User: Which surface of the target, an IrrE N-terminal-like domain-containing protein, does this nanobody cover?

Target sequence: MQKLMEHAALLGCRVYFLPLHEGMYGYLATGQDVVINSRLPEGFQREVLAHELGHVHYGHDLRTRHDSPRDETRADMYAARLLIEPIEYAIAESLHDGCHPSIAGELRVSRKMLKIWLQWMKGKAA

Starting nanobody: QVQLVESGGGLVQAGGSLRLSCTASGRISLILTAAWFRQAPGKERDRVSAIFFGSGKTWYHDSVKGRFTISRDNAKNTVYLQMNSLKPEDTAVYYCAAIAETADSGGSLRTYWGQGTQVTVSS

Predicted starting complex, target first:
Amino acid sequence: MQKLMEHAALLGCRVYFLPLHEGMYGYLATGQDVVINSRLPEGFQREVLAHELGHVHYGHDLRTRHDSPRDETRADMYAARLLIEPIEYAIAESLHDGCHPSIAGELRVSRKMLKIWLQWMKGKAA
Amino acid sequence: QVQLVESGGGLVQAGGSLRLSCTASGRISLILTAAWFRQAPGKERDRVSAIFFGSGKTWYHDSVKGRFTISRDNAKNTVYLQMNSLKPEDTAVYYCAAIAETADSGGSLRTYWGQGTQVTVSS
Repeated sequence: MQKLMEHAALLGCRVYFLPLHEGMYGYLATGQDVVINSRLPEGFQREVLAHELGHVHYGHDLRTRHDSPRDETRADMYAARLLIEPIEYAIAESLHDGCHPSIAGELRVSRKMLKIWLQWMKGKAA
Repeated sequence: QVQLVESGGGLVQAGGSLRLSCTASGRISLILTAAWFRQAPGKERDRVSAIFFGSGKTWYHDSVKGRFTISRDNAKNTVYLQMNSLKPEDTAVYYCAAIAETADSGGSLRTYWGQGTQVTVSS
């Protein structure tokens, strides 16, 4: 979390942890204020924060484009690149014999986030 | 290792100008965002200005808007802060910070900080 807070500060984001309704993970408020649901597990809070920071980085205006799969994909890819280090992945892959659920657990990320990162790495390989 | 190196600080009279430079040392392959921060003694570190390399958008703290200009030279991996009409309250250590990837990072996004450069504005 501390690295994500430093990243947020560089982007000019203020991060608030507030209790939100079930099913609400977080959102961008007016300006660059990021609200994260304080009721989520810490690992999921990190993923929501990293995703919202992706929206800030790309300048996505979610007020006028509520359903933008391209913008969501870019934010997810940004989050994956922020949360997963290649050397830590390589160690986790070796320890867990390529088992993705076990690798995601070792890296303290969701299986969804790991899949997104693997997709990024595949597209990057040259 | 990758480091950010600030230069251009010093002592200047009020109303004067300084130009700060921040150059990436090492193997930065892509800077995504850069910012200047400043910290006066006993104060928190504050963001002064930022630039987003993709869009070219800039941001300025209200206390420096109209006096400071952030710019970049992508070919040199360098970010500049032109500081005009300096005031004694601008006295601080100025830090360069960047969100970047290195050729060796595997595409991970990392935050890098310089060691800071002192700017002193005398009355």

Expert: It covers a mostly helical surface. The binder's CDR1, CDR2, framework and part of CDR3 gather around the target's E6, H7, L10 and L11, while more of CDR3 reaches the target's Y78, R81 and E85. Numbering is sequential along each chain rather than following an antibody scheme. The structures are models, so every effect on binding is a prediction.

User: What does G107L+T111L do to the binder? In CDR3, G107 makes a backbone hydrogen bond to target R81, and T111 rests against target E6.

Expert: The modelled interface improves, and this variant becomes the current lead. L107 lies against the target's P86, M121 and K124, with a backbone hydrogen bond to W117, while L111 reaches H7 and L10 as well as E6. Binder G106 now bonds to target R81 and W120. Both leucines probably bury more nonpolar surface, though their contributions cannot be separated.

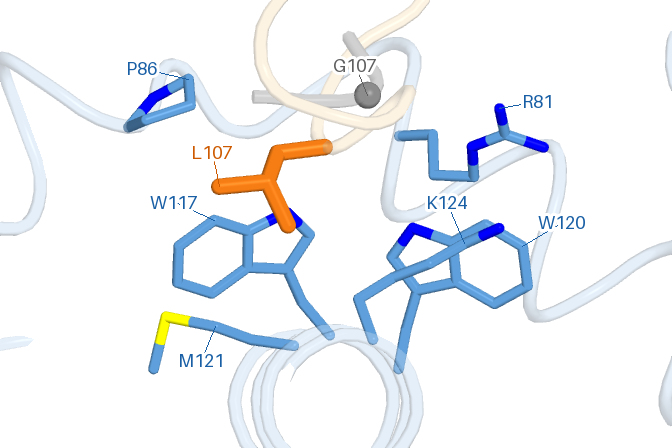
G107L is shown near target P86, W117, M121 and K124, with the old side chain gray, the new one orange and target residues blue. In every panel, a dashed line is a polar contact in that particular model; the text goes by what most predictions agree on, which may be fewer bonds.

User: How about A50I+S108T? A50 in CDR2 grazes target L10, and S108 in CDR3 skims R81, I84, E85 and P86.

Expert: It ranks far worse. Neither new side chain makes substantial contact, and the binder's framework R47 shifts its hydrogen bond from the backbone of target L10 to that of A9. Branched side chains may disturb the fit without adding useful packing.

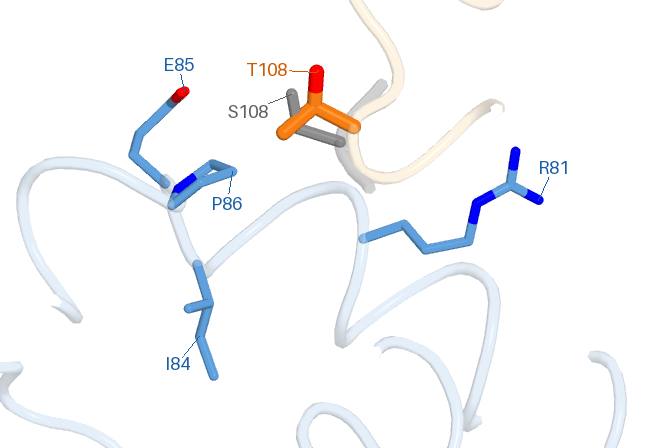
S108T is shown with target R81, I84, E85 and P86.

User: And A97V+R110S, both in CDR3? A97 only brushes target L10, while R110 forms a salt bridge with E85.

Expert: Computed binding goes down. V97 does settle against L10, but binder A35 loses its contact there, and S110 has no stable partner. Serine cannot replace arginine's charge or reach, so the missing salt bridge is a plausible cost.

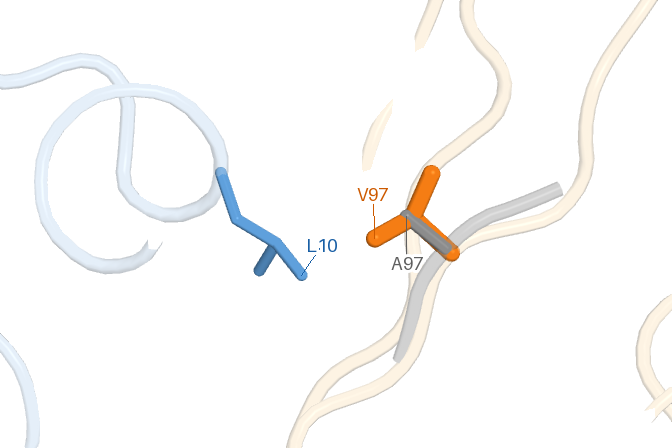
A97V is shown beside target L10.

User: What happens with S108Q+R110E? These replace the light contact around target E85 and the salt bridge to it.

Expert: The modelled interface deteriorates. Q108 rests on the target's E85 and P86, but E110 holds nothing consistently. An acid in place of arginine is probably a poor match for the acidic E85.

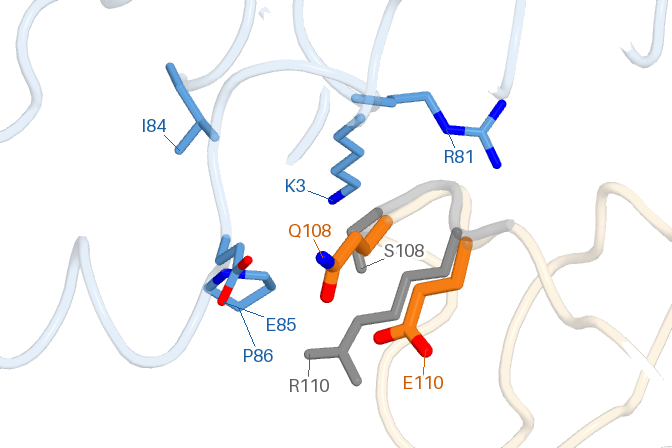
S108Q+R110E is shown with target R81, I84, E85 and P86.

User: What about L32N+A97Y? L32 in CDR1 leans on target H57, and A97 sits at the edge of L10.

Expert: This ranks far worse, and the prediction gives no reliable binding arrangement from which to read contacts. Asparagine gives up a nonpolar side chain and tyrosine may be too bulky near L10, but either explanation is a guess.

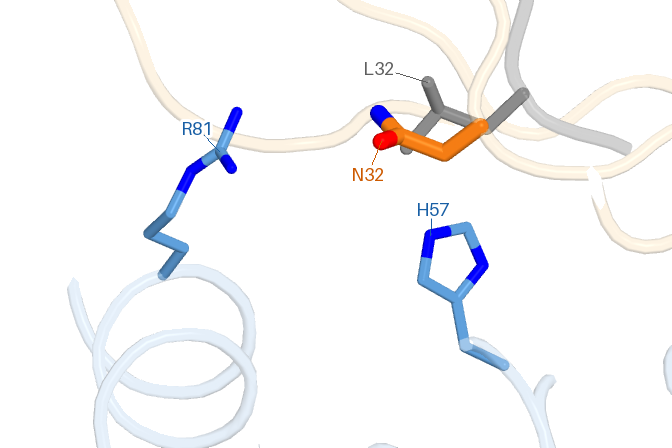
L32N is shown with target H57 and R81.

User: How does A50Y+L111I fare? A50 has its faint contact with target L10, and L111 spans E6, H7 and L10.

Expert: Computed binding goes down sharply. I111 keeps the same partners, and Y50 meets the target's L11 and G12 and hydrogen-bonds to Q32. However, binder T33 and A35 lose their packing on L10, and R47 loses its bond to that backbone. The large ring may pry this group away, although isoleucine's different shape could contribute.

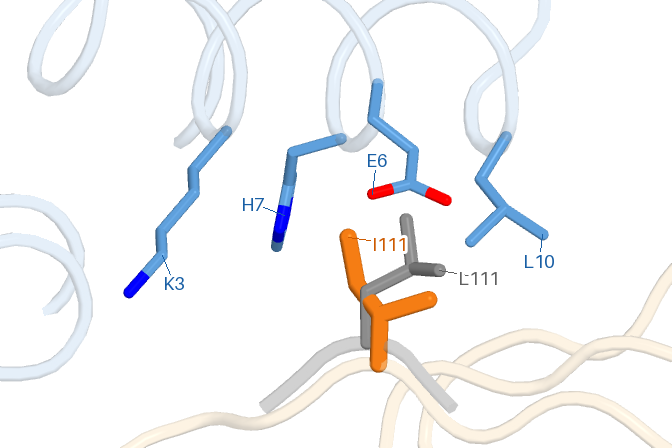
L111I is shown with target E6, H7 and L10.

User: And A50G+G106K? Besides trimming A50 near target L10, it replaces the CDR3 glycine whose backbone bonds to R81 and W120.

Expert: The variant ranks worse. K106 keeps both bonds and touches target K124, placing two positive charges close together. G50 makes no lasting contact, and binder R47 leaves L10 and G12 for the backbone of C13. Charge repulsion and this rearrangement are both possible causes.

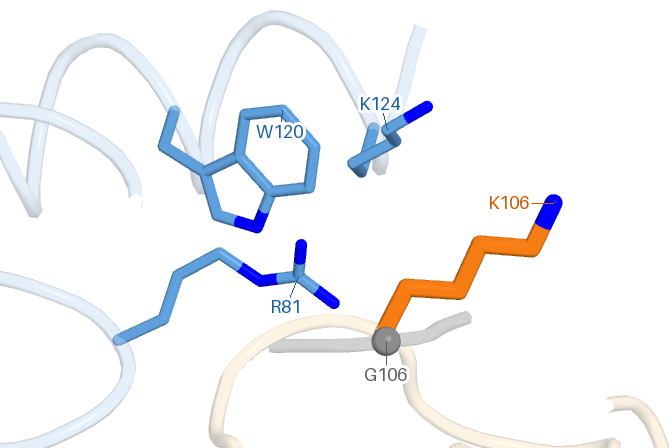
G106K is shown with target R81, W120 and K124.

User: What does S105P+L107D give? S105 in CDR3 just reaches target K124, while L107 lies against P86, M121 and K124 and bonds to W117.

Expert: The modelled interface deteriorates badly. D107 forms salt bridges with the target's R81 and K124, but the leucine's packing disappears, as do the backbone bonds from binder G106. P105 only skims P86 and K124. Exposed salt bridges may be poor compensation for nonpolar burial and backbone bonding.

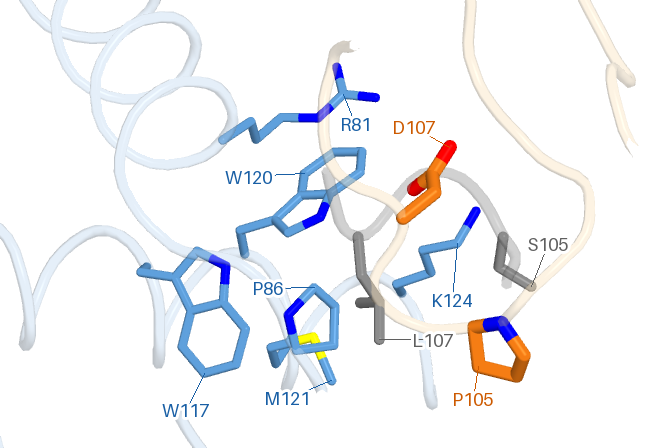
S105P+L107D is shown with target R81, P86, W117, M121 and K124.

User: How about S105R+S108Y? Both serines touch the target only lightly, one at K124 and the other around E85.

Expert: Computed binding goes down. R105 finds no steady partner. Y108 covers the target's I84, E85 and P86, while binder R110 loses its salt bridge to E85, so the ring may be displacing a more useful interaction.

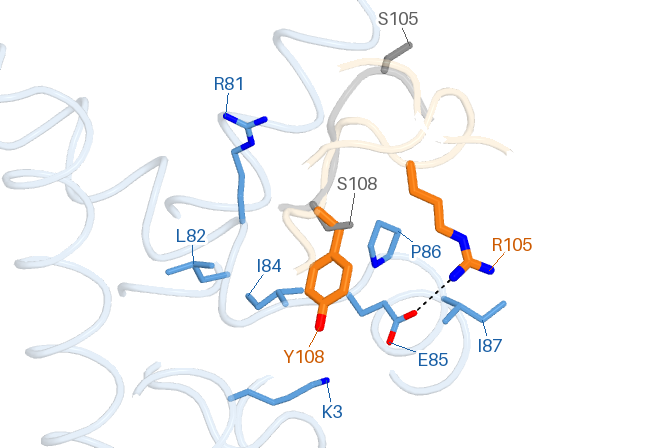
S105R+S108Y is shown with target I84, E85 and P86.

User: What about A35I+L109Y? A35 in CDR1 sits against target L10. L109 in CDR3 rests on Y78 and R81 and pairs its backbone with that of R81.

Expert: It ranks far worse, with no dependable placement on the target. Both changes enlarge residues already in contact, so crowding is plausible, but neither can be singled out.

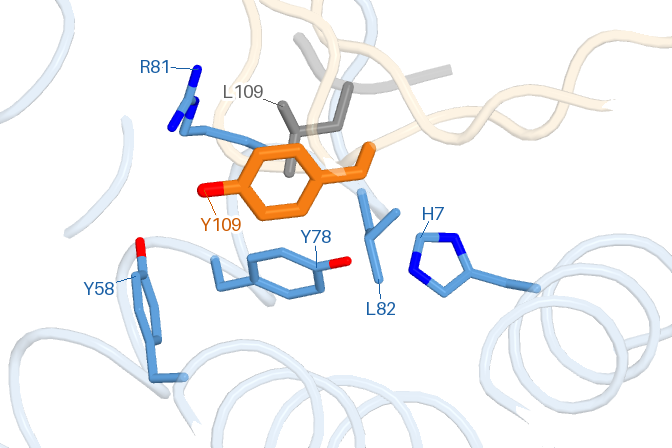
L109Y is shown near target Y78, R81 and L82, with the variant laid onto the earlier design's pose.

User: And A50F+S105N? The old residues have only glancing contacts, with target L10 and K124 respectively.

Expert: The modelled interface deteriorates. N105 meets K124, but F50 hardly engages L10 or L11. Binder T33 loses target L11, and R47 loses its packing on L10 and G12. Each replacement of A50 has come with altered R47 contacts, suggesting that alanine suits this space, though each came with a second change.

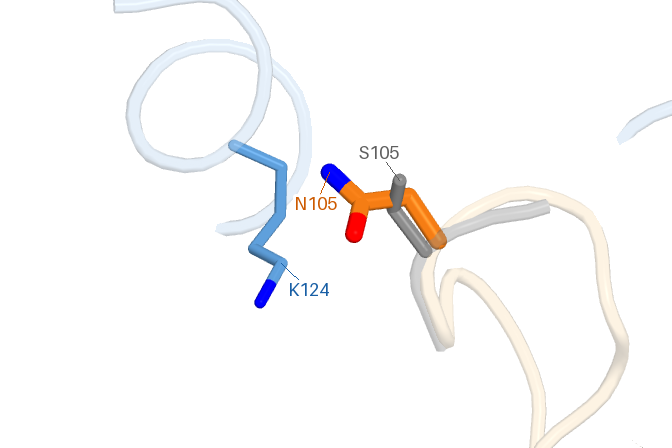
S105N is shown beside target K124.

User: What happens with G54L+S105P? G54 in CDR2 has no regular target contact, and S105 grazes K124.

Expert: Computed binding goes up, making this the current lead. L54 stays clear of the target, while P105 rests on P86 and makes a backbone hydrogen bond to K124. Binder D104 also reaches P86, and L107 trades P86 and W117 for packing on W120 and a backbone bond to R81. Proline may steady the loop in this shape. Its earlier pairing with L107D fared badly, so any benefit seems to depend on context, and L54 could contribute indirectly.

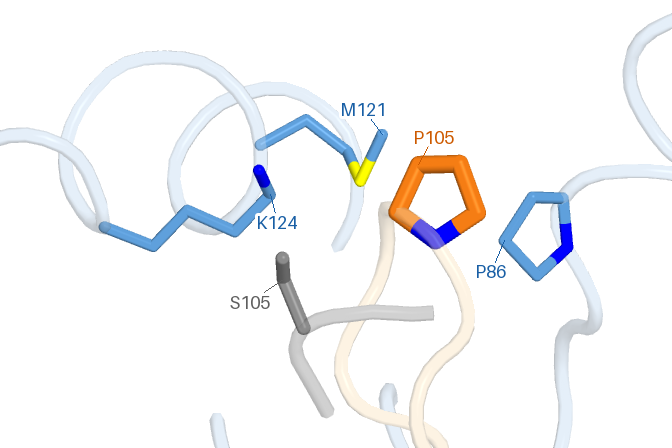
S105P is shown with target P86, M121 and K124, with the old binder laid onto the new pose.

User: How does L107G+R110G fare? L107 lies on target W120 and bonds to R81, while R110 pairs with E85 and bonds to the backbone of L82.

Expert: It ranks worse. G107 keeps the backbone bond but loses the packing, G110 holds nothing, and binder D104 and P105 come away from target P86. Two glycines probably remove useful side-chain contacts and loosen the loop.

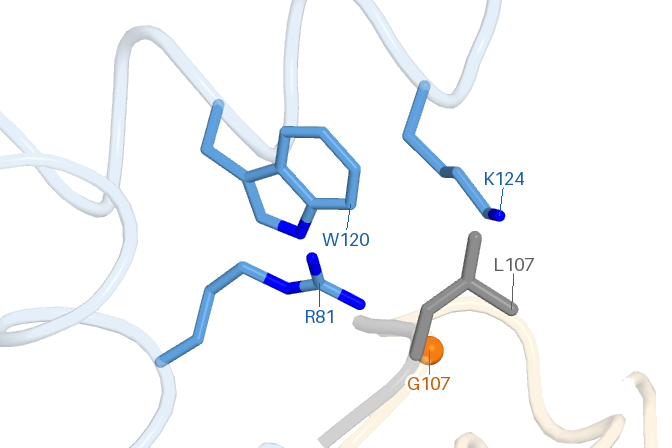
L107G is shown with target R81, W120 and K124.

User: What about A100V+T102L? Neither of these CDR3 residues is in steady contact with the target.

Expert: The modelled interface improves, and the variant takes over as the current lead. V100 and L102 also lack steady contact, so the contacts do not explain the gain. An effect on the loop's own shape is possible.

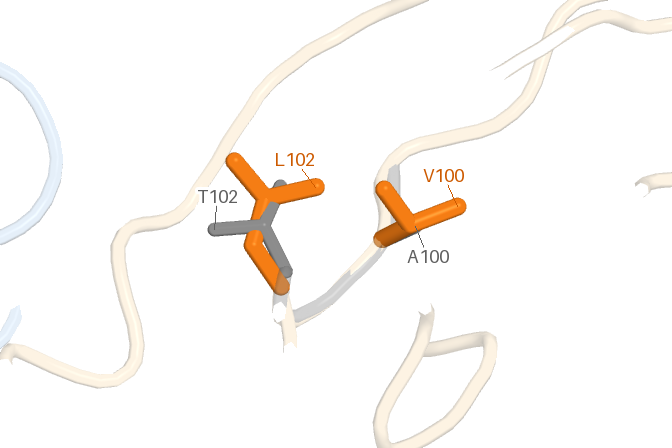
A100V+T102L is shown, with no target residue close enough to be drawn.

User: And A35V+D104N? A35 touches target L10, and D104 in CDR3 touches P86.

Expert: Computed binding goes down. Both new residues keep those partners, but binder T33 loses target L11, R47 loses its packing on L10, and P105 leaves P86. As with isoleucine, a larger residue at 35 may crowd the site, although the lost charge at 104 could also matter.

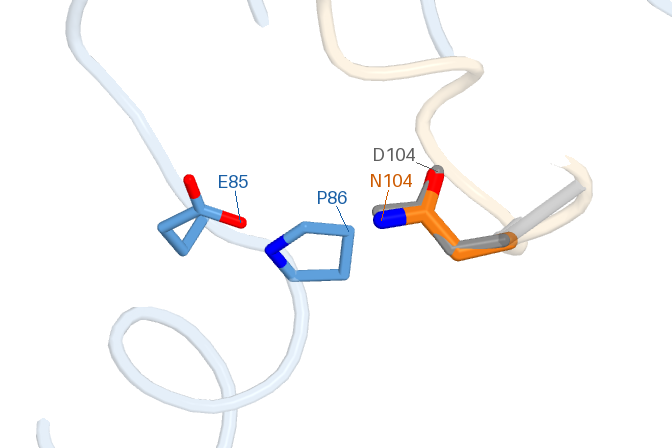
D104N is shown with target E85 and P86.

User: What does I99H+R110N do? I99 in CDR3 nestles against target H7, L10 and L11, and R110 bridges to E85.

Expert: The modelled interface deteriorates greatly. H99 keeps H7 and L10 but exchanges L11 for Y78, and N110 has no lasting partner. Binder A35 and R47 also lose their packing on L10. A polar ring probably suits this leucine patch poorly, compounding the loss of the salt bridge.

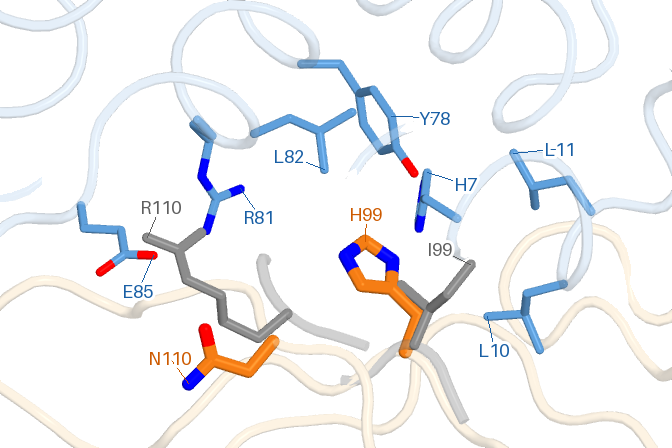
I99H+R110N is shown with target H7, L10, L11, Y78 and E85.

User: How about F52T+L107F? F52 in CDR2 rests on target L11, while L107 touches W120 and K124 and bonds to R81.

Expert: It ranks about the same, so the current lead stays. T52 loses L11. F107 keeps R81 and K124 but not W120, and binder P105 loses its bond to K124. Those contacts may be dispensable, or the changes may offset each other in ways the contacts do not show.

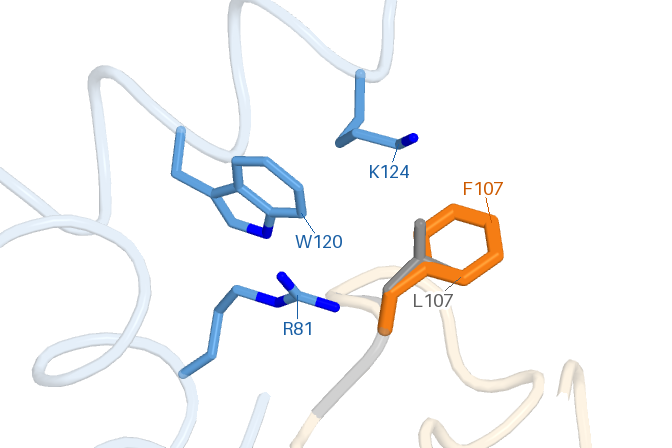
L107F is shown with target R81, W120 and K124.

User: Which design comes out best, and what does this target want from a binder?

Expert: The best carries G54L+A100V+T102L+S105P+G107L+T111L. It ranks far better than the start, and its interface is predicted with confidence.

Final nanobody: QVQLVESGGGLVQAGGSLRLSCTASGRISLILTAAWFRQAPGKERDRVSAIFFLSGKTWYHDSVKGRFTISRDNAKNTVYLQMNSLKPEDTAVYYCAAIVELADPGLSLRLYWGQGTQVTVSS

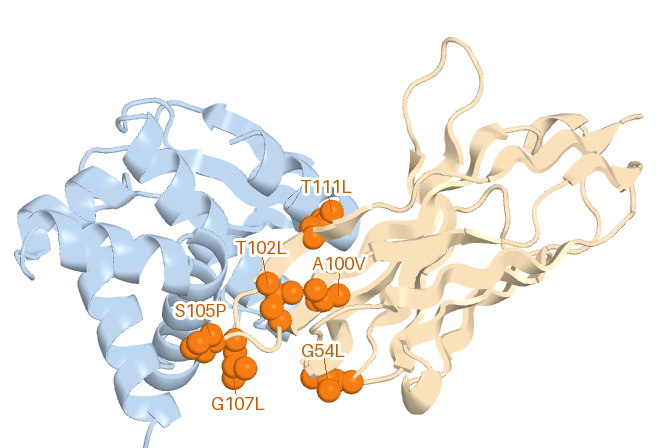
The whole final complex is shown, with the target pale blue, the binder pale orange and side chains that differ from the start as orange spheres.

The predictions favor a close, largely nonpolar fit around the target's L10 and L11. Binder I99 and L111 supply aliphatic packing, supported by T33, F37 and R47, with small alanines at 35, 50 and 97. Nearby, binder W113 hydrogen-bonds to target E6.

Along CDR3, they favor leucine at 109 against target Y78, R81 and L82, and a hydrophobic residue at 107 near W120 and K124. Proline at 105 and glycine at 106 accompany backbone bonds to that same pair. Binder E101 pairs with target R81, and R110 with E85; every variant that replaces R110 ranks worse.

The predictions disfavor bulk crowding target L10, larger residues at binder 108, a positive charge at 106, an acid at 107 and a polar ring at 99. Because the changes come in pairs, these preferences are inferences about single positions, and added contacts often fail to raise computed binding when established ones are lost.